Editing a nanobody against a Neiella STAS domain-containing protein

The target is a STAS domain-containing protein from Neiella.

Target sequence: MKMNWQDSALVTELTKQGNRWLLAGAFDRFSLMSVWPQLKALPTGSDITLDLQKLGRVDSAGLAGLVQLRIKAEQQQVALNFENVPQQLCHMAHLFNVDVLLALPRQNTSEVENS

Starting nanobody, numbered sequentially along the chain: QVQLVETGGGLVQAGGSLRLSCAASGNISGIIRMGWFRQAPGKQRELVAAIGLAGVTNYADSVKGRFTISRDNTKGSVYLQMNSLKPEDTAVYYCAARSRGRPSSIHTYWGRGTQVTVSS

Predicted complex (target, then binder):
């Protein structure tokens, strides 16, 4: 039996560079709570862009976490924008009817004429 | 680009009501937050009410309990129900929208404004 390692690229990490935050690794039912305190600590009245370019695995708990983050941002008067959203996450948001709520950008649909 | 058009302003007696409407057009799928600001003569523009995609609201203290903001996310419309109006509510009311831009900026768009005048 090979030893099971969690790849360091799959460890959830949040990096904050001013108003641009990078969420990397997994964002799922197992990892969400490890970064949630840092993620929800939104500066009141700020504009925050959450870059999901390095996001790997995401599940429905992760999607629910993003919905909760939107609610939290609104409570703190934070304008929250998501960028580089993985296609699987966009698909799940559509299936769960929260794509409008999250204002997700349409990254990989050729049938949509504008973005 | 988002274009915003306000309607519903006018002259009303103190204690009366008005309902302001704001219609957004253009790229409305990126709108994150909408709201109303007002500017009285000789004063700075101030936030009146705002509402986000999840329906969370924020009000200026001076209008709490009298004004109600609501929104239709799919139409990009926002509304302000103004009850128990006072002469100090007299101002030009501006619709505003916060919308994502490319590559990573959030922009504010403004309407032309609608006059609300409350006579004593």
């Amino acid at each position: 039996m090979k030893m099971n390692w969690q790849d360091s690229a799959l460890v959830t990490e949040l990096t904050k560079q001013g108003n641009r935050w990078l969420l990397a690794g997994a964002f799922d039912r197992f990892s969400l709570m490890s970064v949630w305190p840092q993620l929800k600590a939104l500066p009141t009245g700020s504009d925050i862009t959450l870059d999901l370019q390095k996001l790997g695995r995401v599940d429905s708990a992760g999607l629910a976490g993003l919905v909760q983050l939107r609610i939290k941002a609104e409570q703190q008067q934070v304008a929250l924008n998501f960028e580089n959203v993985p296609q699987q996450l966009c698909h799940m948001a559509h299936l769960f009817n929260v794509d409008v709520l999250l204002a997700l950008p349409r990254q990989n649909t050729s049938e949509v004429e504008n973005s | 680009q988002v274009q915003l058009v306000e309607t519903g302003g006018g002259l009303v007696q103190a204690g009366g009501s008005l309902r302001l409407s704001c219609a957004a057009s253009g790229n409305i799928s990126g709108i994150i937050r909408m709201g109303w600001f007002r500017q009285a003569p000789g004063k700075q523009r101030e936030l009146v009410a705002a509402i986000g995609l999840a329906g969370v609201t924020n009000y200026a203290d001076s209008v709490k309990g009298r004004f109600t903001i609501s929104r239709d996310n799919t139409k990009g419309s926002v509304y302000l129900q103004m009850n128990s109006l006072k002469p100090e509510d007299t101002a030009v009311y501006y619709c505003a929208a916060r919308s994502r831009g490319r590559p990573s900026s959030i922009h504010t768009y403004w309407g032309r404004g609608t006059q609300v005048t409350v006579s004593s």

All structures and outcomes here are computed predictions, and none has been tested in the lab.

Imagine a candidate that differs from the starting baseline only by N58→D + R100→Y + S104→G. How would its predicted affinity compare?

Result: Much lower, with no reliable pose. In the baseline, N58 in CDR2 hydrogen-bonds to target Q77. In CDR3, R100 lies against target N81 and P105 and bonds to the backbone of A103, while S104 bonds to target R20. All these polar side chains change together, so the loss cannot be assigned to one.

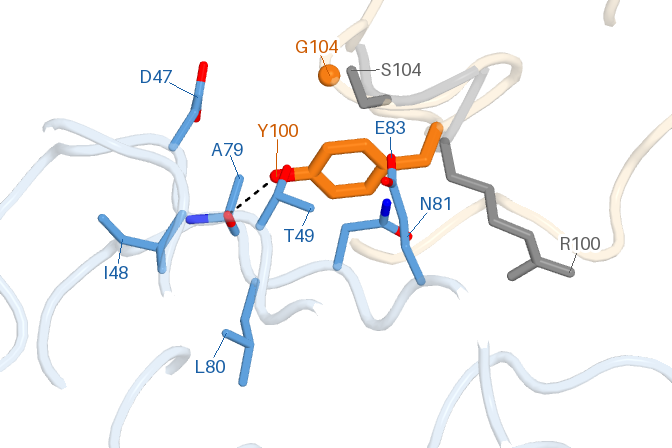
R100→Y and S104→G near target D47, N81 and E83, with old side chains in gray, new ones in orange and target residues in blue. Each close-up shows one of several predicted models, with close polar atoms joined by dashes; the text counts only contacts that most of the models share.

Is R98→K tolerated without loss of predicted affinity?

Result: Yes, and predicted affinity even improves. This CDR3 arginine forms a salt bridge with target D47. Lysine preserves the bridge and adds packing against D47 and A79, perhaps because its slimmer tip settles more easily there. Binder S104 loses its hydrogen bond to target R20, but the candidate still comes out ahead and becomes the baseline.

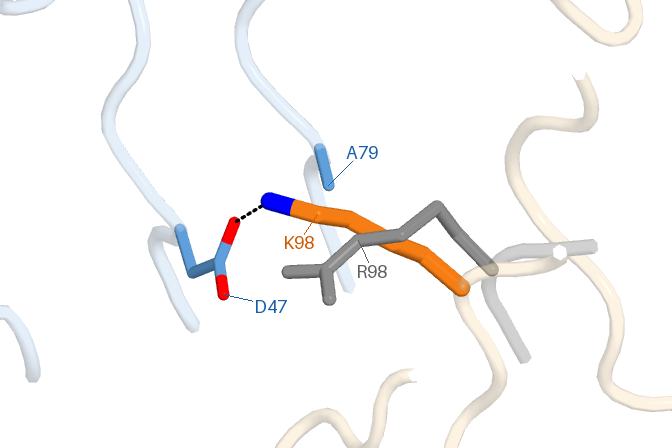
R98→K beside target D47 and A79.

By the model's estimate, does G52→N + G55→P + I106→F strengthen, weaken or preserve binding?

Result: It weakens it greatly, by this estimate, and no dependable pose emerges. Both CDR2 glycines graze target E74, while I106 in CDR3 rests on target D47, A79 and N81. Replacing glycines restricts the shapes a loop can take, and phenylalanine needs more room than isoleucine. Either effect could be responsible.

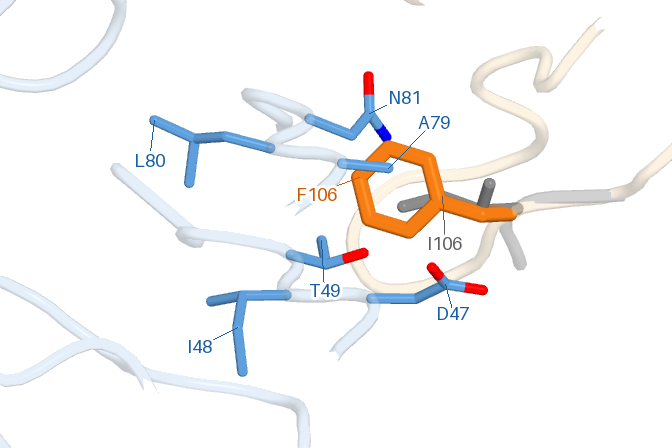
I106→F, overlaid on the baseline pose, near target D47, A79 and N81.

Does I32→Y + G52→R + S104→F confer better predicted recognition of the target?

Result: No, predicted recognition is far worse, with no convincing placement of the binder. I32 in CDR1 sits against the target strand at A79, L80 and N81. Binder G52 only brushes target E74, and binder S104 is just within reach of target R20 and E83. Every replacement is larger, so crowding is plausible, though its location is unclear.

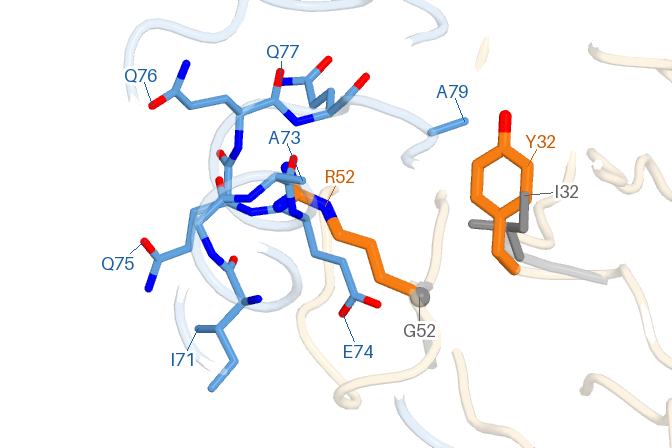
I32→Y and G52→R, overlaid on the baseline pose, near target E74, Q77 and A79.

Suppose the only change to the baseline is L53→Y. How does predicted affinity compare?

Result: It is much lower. This CDR2 leucine contacts target L101 and A103, and its backbone hydrogen-bonds to target E74. Tyrosine retains that bond and the A103 contact but trades L101 for target V100, while binder G55 gains a backbone bond to E74. The contacts alone do not explain so large a drop; the rigid ring may fit poorly against this short helix.

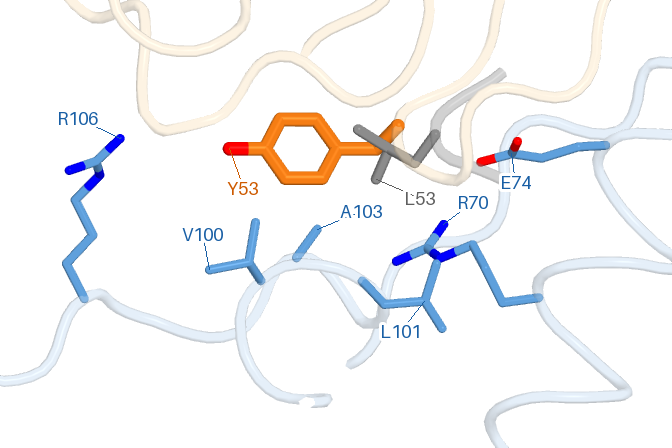
L53→Y among target E74, V100, L101 and A103.

Is S29→G tolerated in the prediction?

Result: Yes, with predicted affinity about unchanged. This CDR1 position has only a glancing contact with target A103, whether it holds serine or glycine. The hydroxyl appears to contribute little, and the baseline keeps its serine.

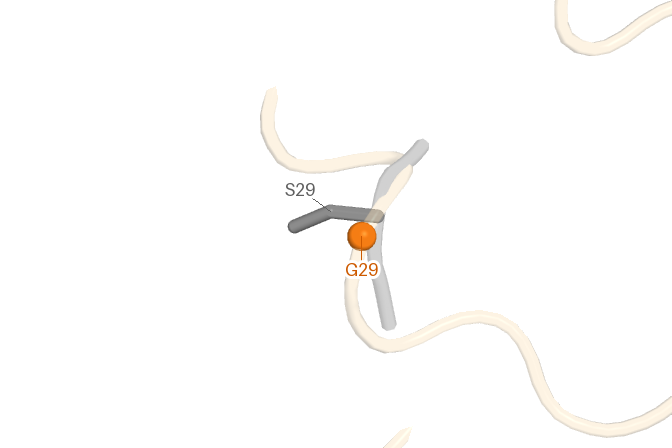
S29→G, with no target residue close enough to be drawn.

What is the best estimate for A54→H + R100→V + I106→K: stronger, weaker or similar binding?

Result: Far weaker, by this estimate, and the pose shifts. In CDR2, histidine keeps alanine's backbone bond to target E74, adds packing on R70, I71, E74 and L101, and bonds to the L101 backbone. Binder G101 also gains a backbone bond to target N81.

However, the new valine in CDR3 makes only fleeting contacts where arginine was well seated, and the lysine abandons isoleucine's patch on target D47, A79 and N81. Binder I32 loses target L80 and N81, and binder R33 loses target Q77. The gains on the helices apparently cannot offset these losses, though no edit is isolated. The baseline stays.

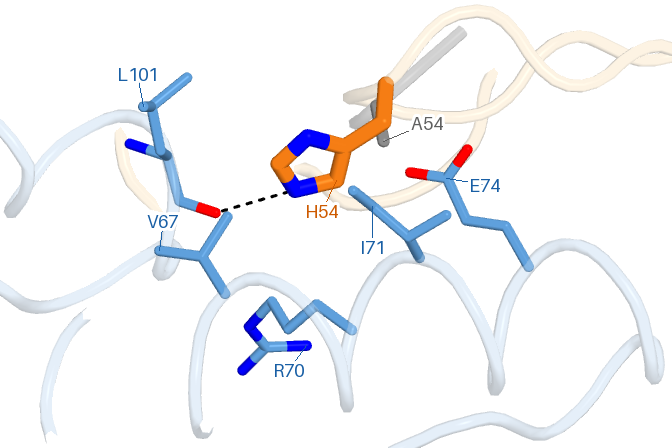
A54→H beside target R70, I71, E74 and L101.

Does R100→I improve predicted recognition?

Result: No, predicted recognition worsens. Isoleucine still touches target N81, but it loses arginine's contact with target P105 and cannot replace the hydrogen bond to the A103 backbone. Binder I32 also slips off target L80 and N81, and binder K98 stops packing on target D47. Arginine's long reach and polar tip seem to help seat the neighboring contacts too.

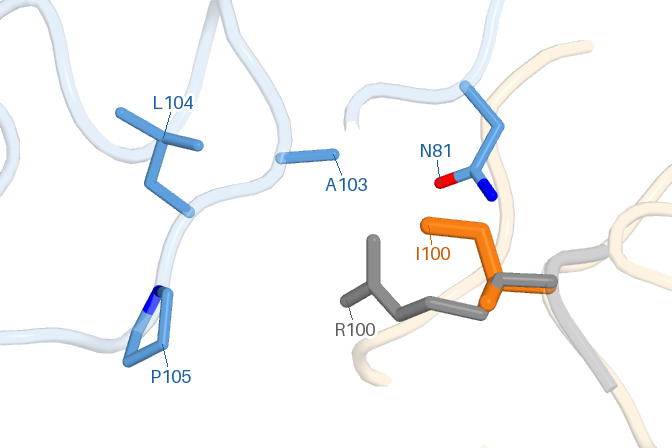
R100→I near target N81, A103 and P105.

Picture the baseline with L53→E + G55→N + R100→T. Where would its predicted affinity fall?

Result: Far below the baseline's, without a trustworthy pose. Glutamate brings a negative charge to a CDR2 position that faces hydrophobic target L101 and lies near acidic E74. Asparagine replaces a flexible glycine beside the same E74, and threonine is probably too short to reach the target A103 backbone as arginine does. Any of these could contribute.

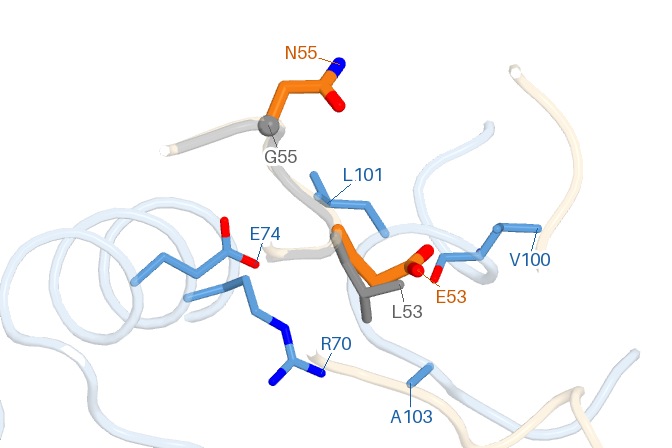
L53→E and G55→N near target E74, V100 and L101.

Can the baseline take G52→R alone without losing predicted affinity?

Result: No, predicted affinity falls sharply, and the model finds no reliable pose. The CDR2 glycine only skims target E74, and a positive charge might seem a natural partner for that acid. But the neighboring binder backbone already bonds to E74, so there may be no room for a long side chain. This edit could by itself account for the earlier loss with I32→Y + G52→R + S104→F.

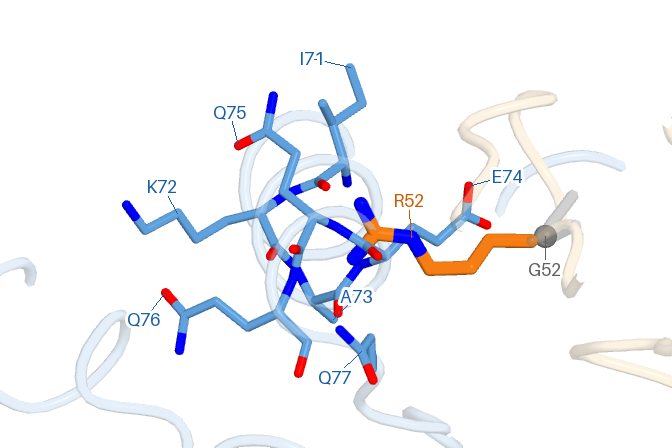
G52→R, overlaid on the baseline pose, near target E74, Q75 and Q77.

Is L53→M estimated to strengthen, weaken or preserve binding?

Result: It preserves it, by this estimate. Methionine keeps the backbone bond to target E74 and the contact with L101, exchanging target A103 for V100. Binder A54 gains packing on L101, and binder G55 gains a backbone bond to E74. A flexible chain seems to fit where tyrosine's ring does not, but the added contacts bring no clear benefit and the edit is not kept.

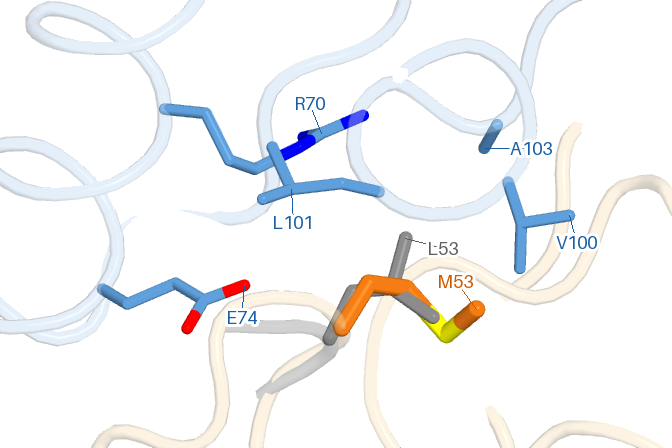
L53→M among target E74, V100, L101 and A103.

Does the model expect better recognition from I32→F + A54→R + K98→V?

Result: No, it expects far worse recognition and cannot place the binder with confidence. Valine removes the CDR3 charge that pairs with target D47. Phenylalanine enlarges the CDR1 side chain lying on target A79, L80 and N81, and arginine adds bulk where CDR2 meets target E74. The missing salt bridge is one plausible cause among several.

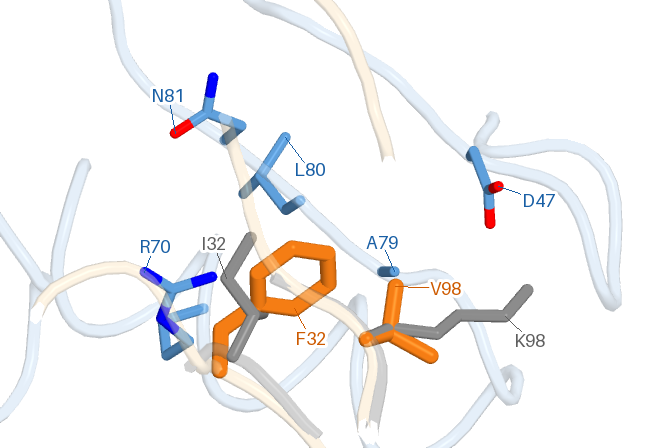
I32→F and K98→V, overlaid on the baseline pose, near target D47, A79 and N81.

Consider a candidate that differs only by I32→N. How would its predicted affinity compare?

Result: It is much lower. Isoleucine covers target A79, L80 and N81. Asparagine keeps the A79 contact and hydrogen-bonds to the L80 backbone, but gives up the rest of the packing. The two side chains are similar in size, which suggests that this spot needs a hydrophobic surface. Burying an amide costs it favorable contact with water, and the new bond may not repay that.

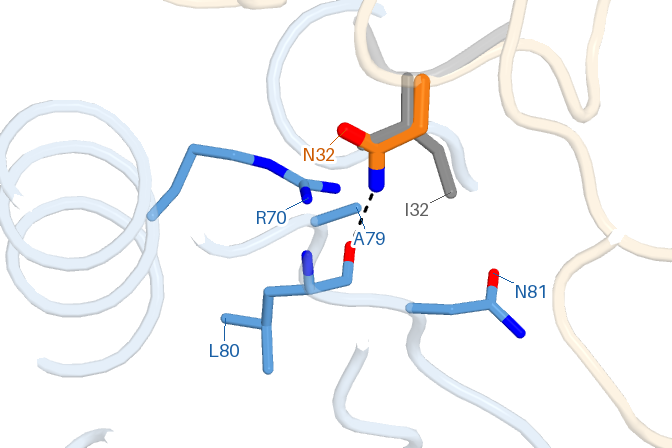
I32→N against target A79, L80 and N81.

Is L53→Y + K98→R + I106→F tolerated without a predicted loss?

Result: No, the predicted loss is large, and no credible pose remains. The candidate combines the CDR2 tyrosine that fares badly alone with a return to the less favored arginine at target D47. Phenylalanine replaces the isoleucine on target D47, A79 and N81, but its own effect cannot be separated from theirs.

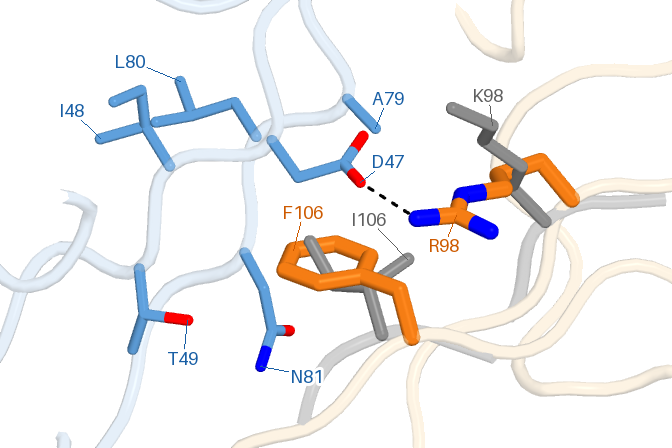
I106→F and K98→R near target D47, A79 and N81.

Would R33→L + A54→G + N58→D be expected to strengthen, weaken or preserve binding?

Result: It is expected to weaken it severely, leaving the pose uncertain. R33 in CDR1 and N58 in CDR2 both lean on target Q77, so this candidate changes that glutamine's polar surroundings and makes them more negative. Glycine may also loosen the turn where binder A54 bonds to target E74. The individual effects are unresolved.

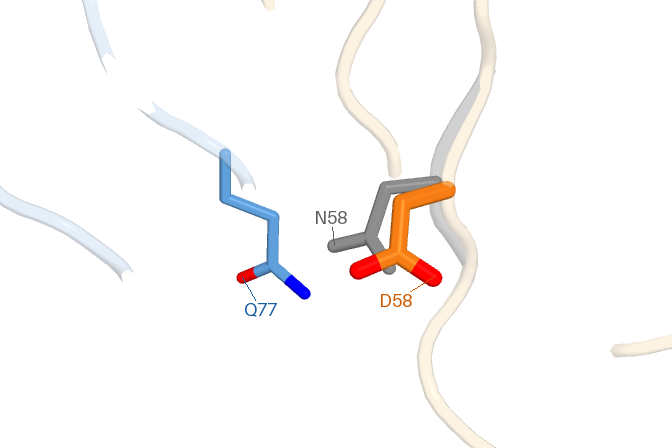
N58→D, overlaid on the baseline pose, beside target Q77.

Does L53→S + T57→A + S104→G confer improved predicted recognition?

Result: Yes, predicted recognition improves. In CDR2, serine keeps the backbone bond to target E74 and replaces leucine's packing with a hydrogen bond to the target L101 backbone. Position 57 has no lasting target contact before or after. In CDR3, glycine turns a faint contact with target R20 and E83 into a backbone bond to E83.

Binder S29 also gains packing on target R106, binder A54 on target L101, and binder G55 bonds to E74 through its backbone. Smaller side chains may let the loops approach more closely, though no single edit can take the credit. S104→G also appears in the poorly rated first candidate, so its companions seem to matter. All three edits enter the baseline.

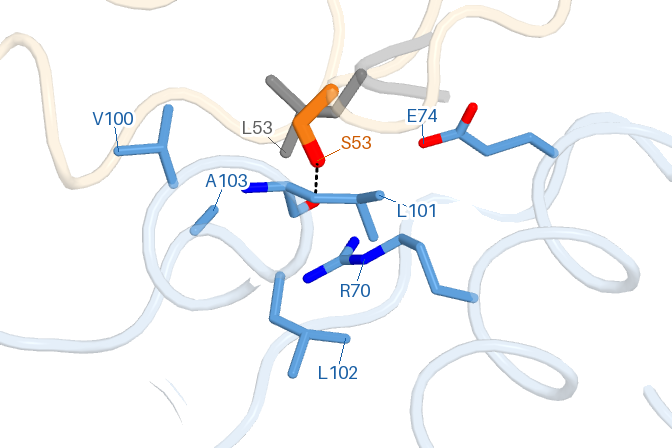
L53→S near target E74, L101 and A103.

Imagine this baseline with S105→R. How does predicted affinity compare?

Result: It is roughly unchanged. The CDR3 serine is only marginally in touch with target T49, N81 and E83. Arginine stays similarly loose near T49 and E83, forming no salt bridge, and binder S29 loses target R106. A nearby opposite charge seems to offer little unless the pair actually meets. The edit is not kept.

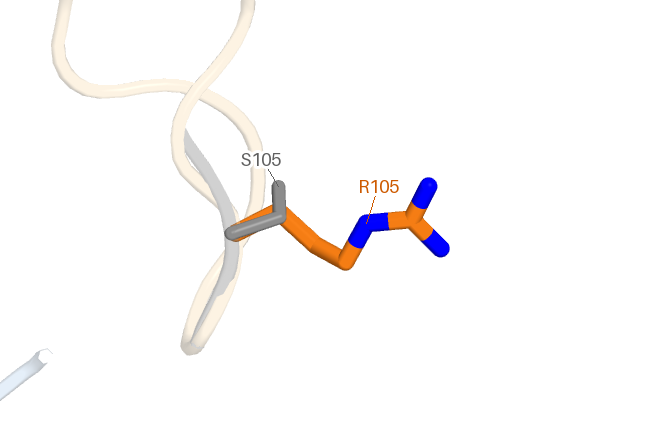
S105→R, with no target residue close enough to be drawn.

Is P103→S tolerated without loss of predicted affinity?

Result: Yes, predicted affinity stays about level. The CDR3 proline grazes target R20 and E83, and serine grazes only R20. Binder G104 gains a backbone bond to target T49, perhaps because the loop is freer, but this brings no clear advantage and proline stays.

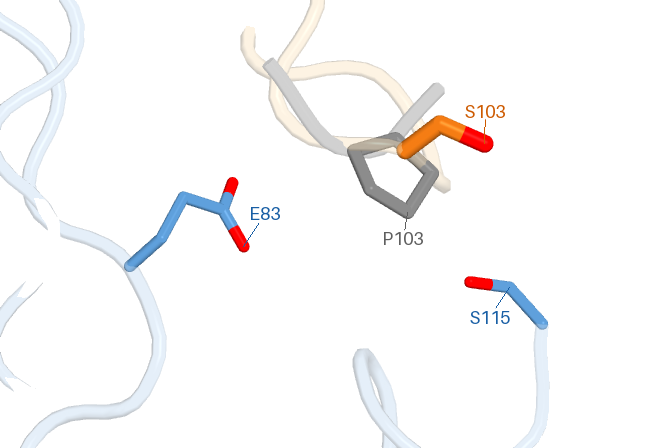
P103→S near target E83 and S115.

The best design overall carries R98→K + L53→S + T57→A + S104→G. It is predicted to bind far better than the starting nanobody, and its modelled interface is confident.

Final sequence: QVQLVETGGGLVQAGGSLRLSCAASGNISGIIRMGWFRQAPGKQRELVAAIGSAGVANYADSVKGRFTISRDNTKGSVYLQMNSLKPEDTAVYYCAAKSRGRPGSIHTYWGRGTQVTVSS

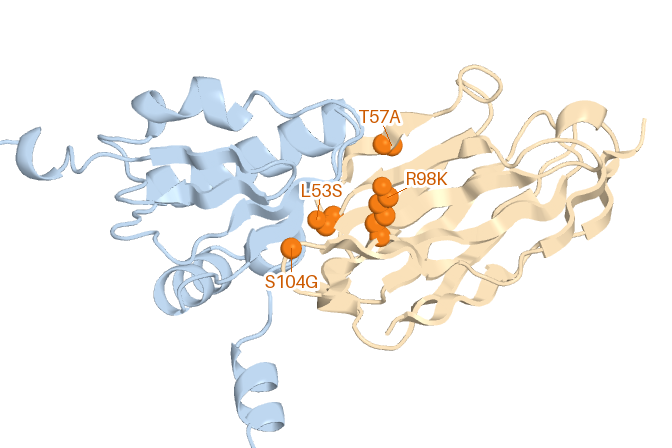
The whole final complex, with the target in pale blue, the binder in pale orange and side chains that differ from the start as orange spheres.

On this target's strands, the predictions favor compact hydrophobic side chains and well-placed positive charges. Binder I32 covers target A79, L80 and N81, and binder I106 covers D47, A79 and N81, although position 106 is never edited alone. At binder position 98, lysine is preferred to arginine for pairing with target D47. At binder position 100, arginine supplies the reach to hydrogen-bond with target N81 and the A103 backbone while resting on P105.

On the helices, the predictions favor a close approach by small CDR2 residues. The backbone of binder positions 53 to 56 bonds to target E74, binder S53 and A54 engage target L101, and binder R33 and N58 flank target Q77. Framework N73 touches target V100, and in CDR3, G104 offers its backbone to target E83. The edits tried at binder positions 29, 103 and 105 make little difference.

The predictions argue against arginine at binder position 52, tyrosine at 53, polar asparagine at 32 and shortening arginine 100 to isoleucine. They also suggest caution about adding bulk at several interface positions together, or counting on a new hydrogen bond to make up for lost packing.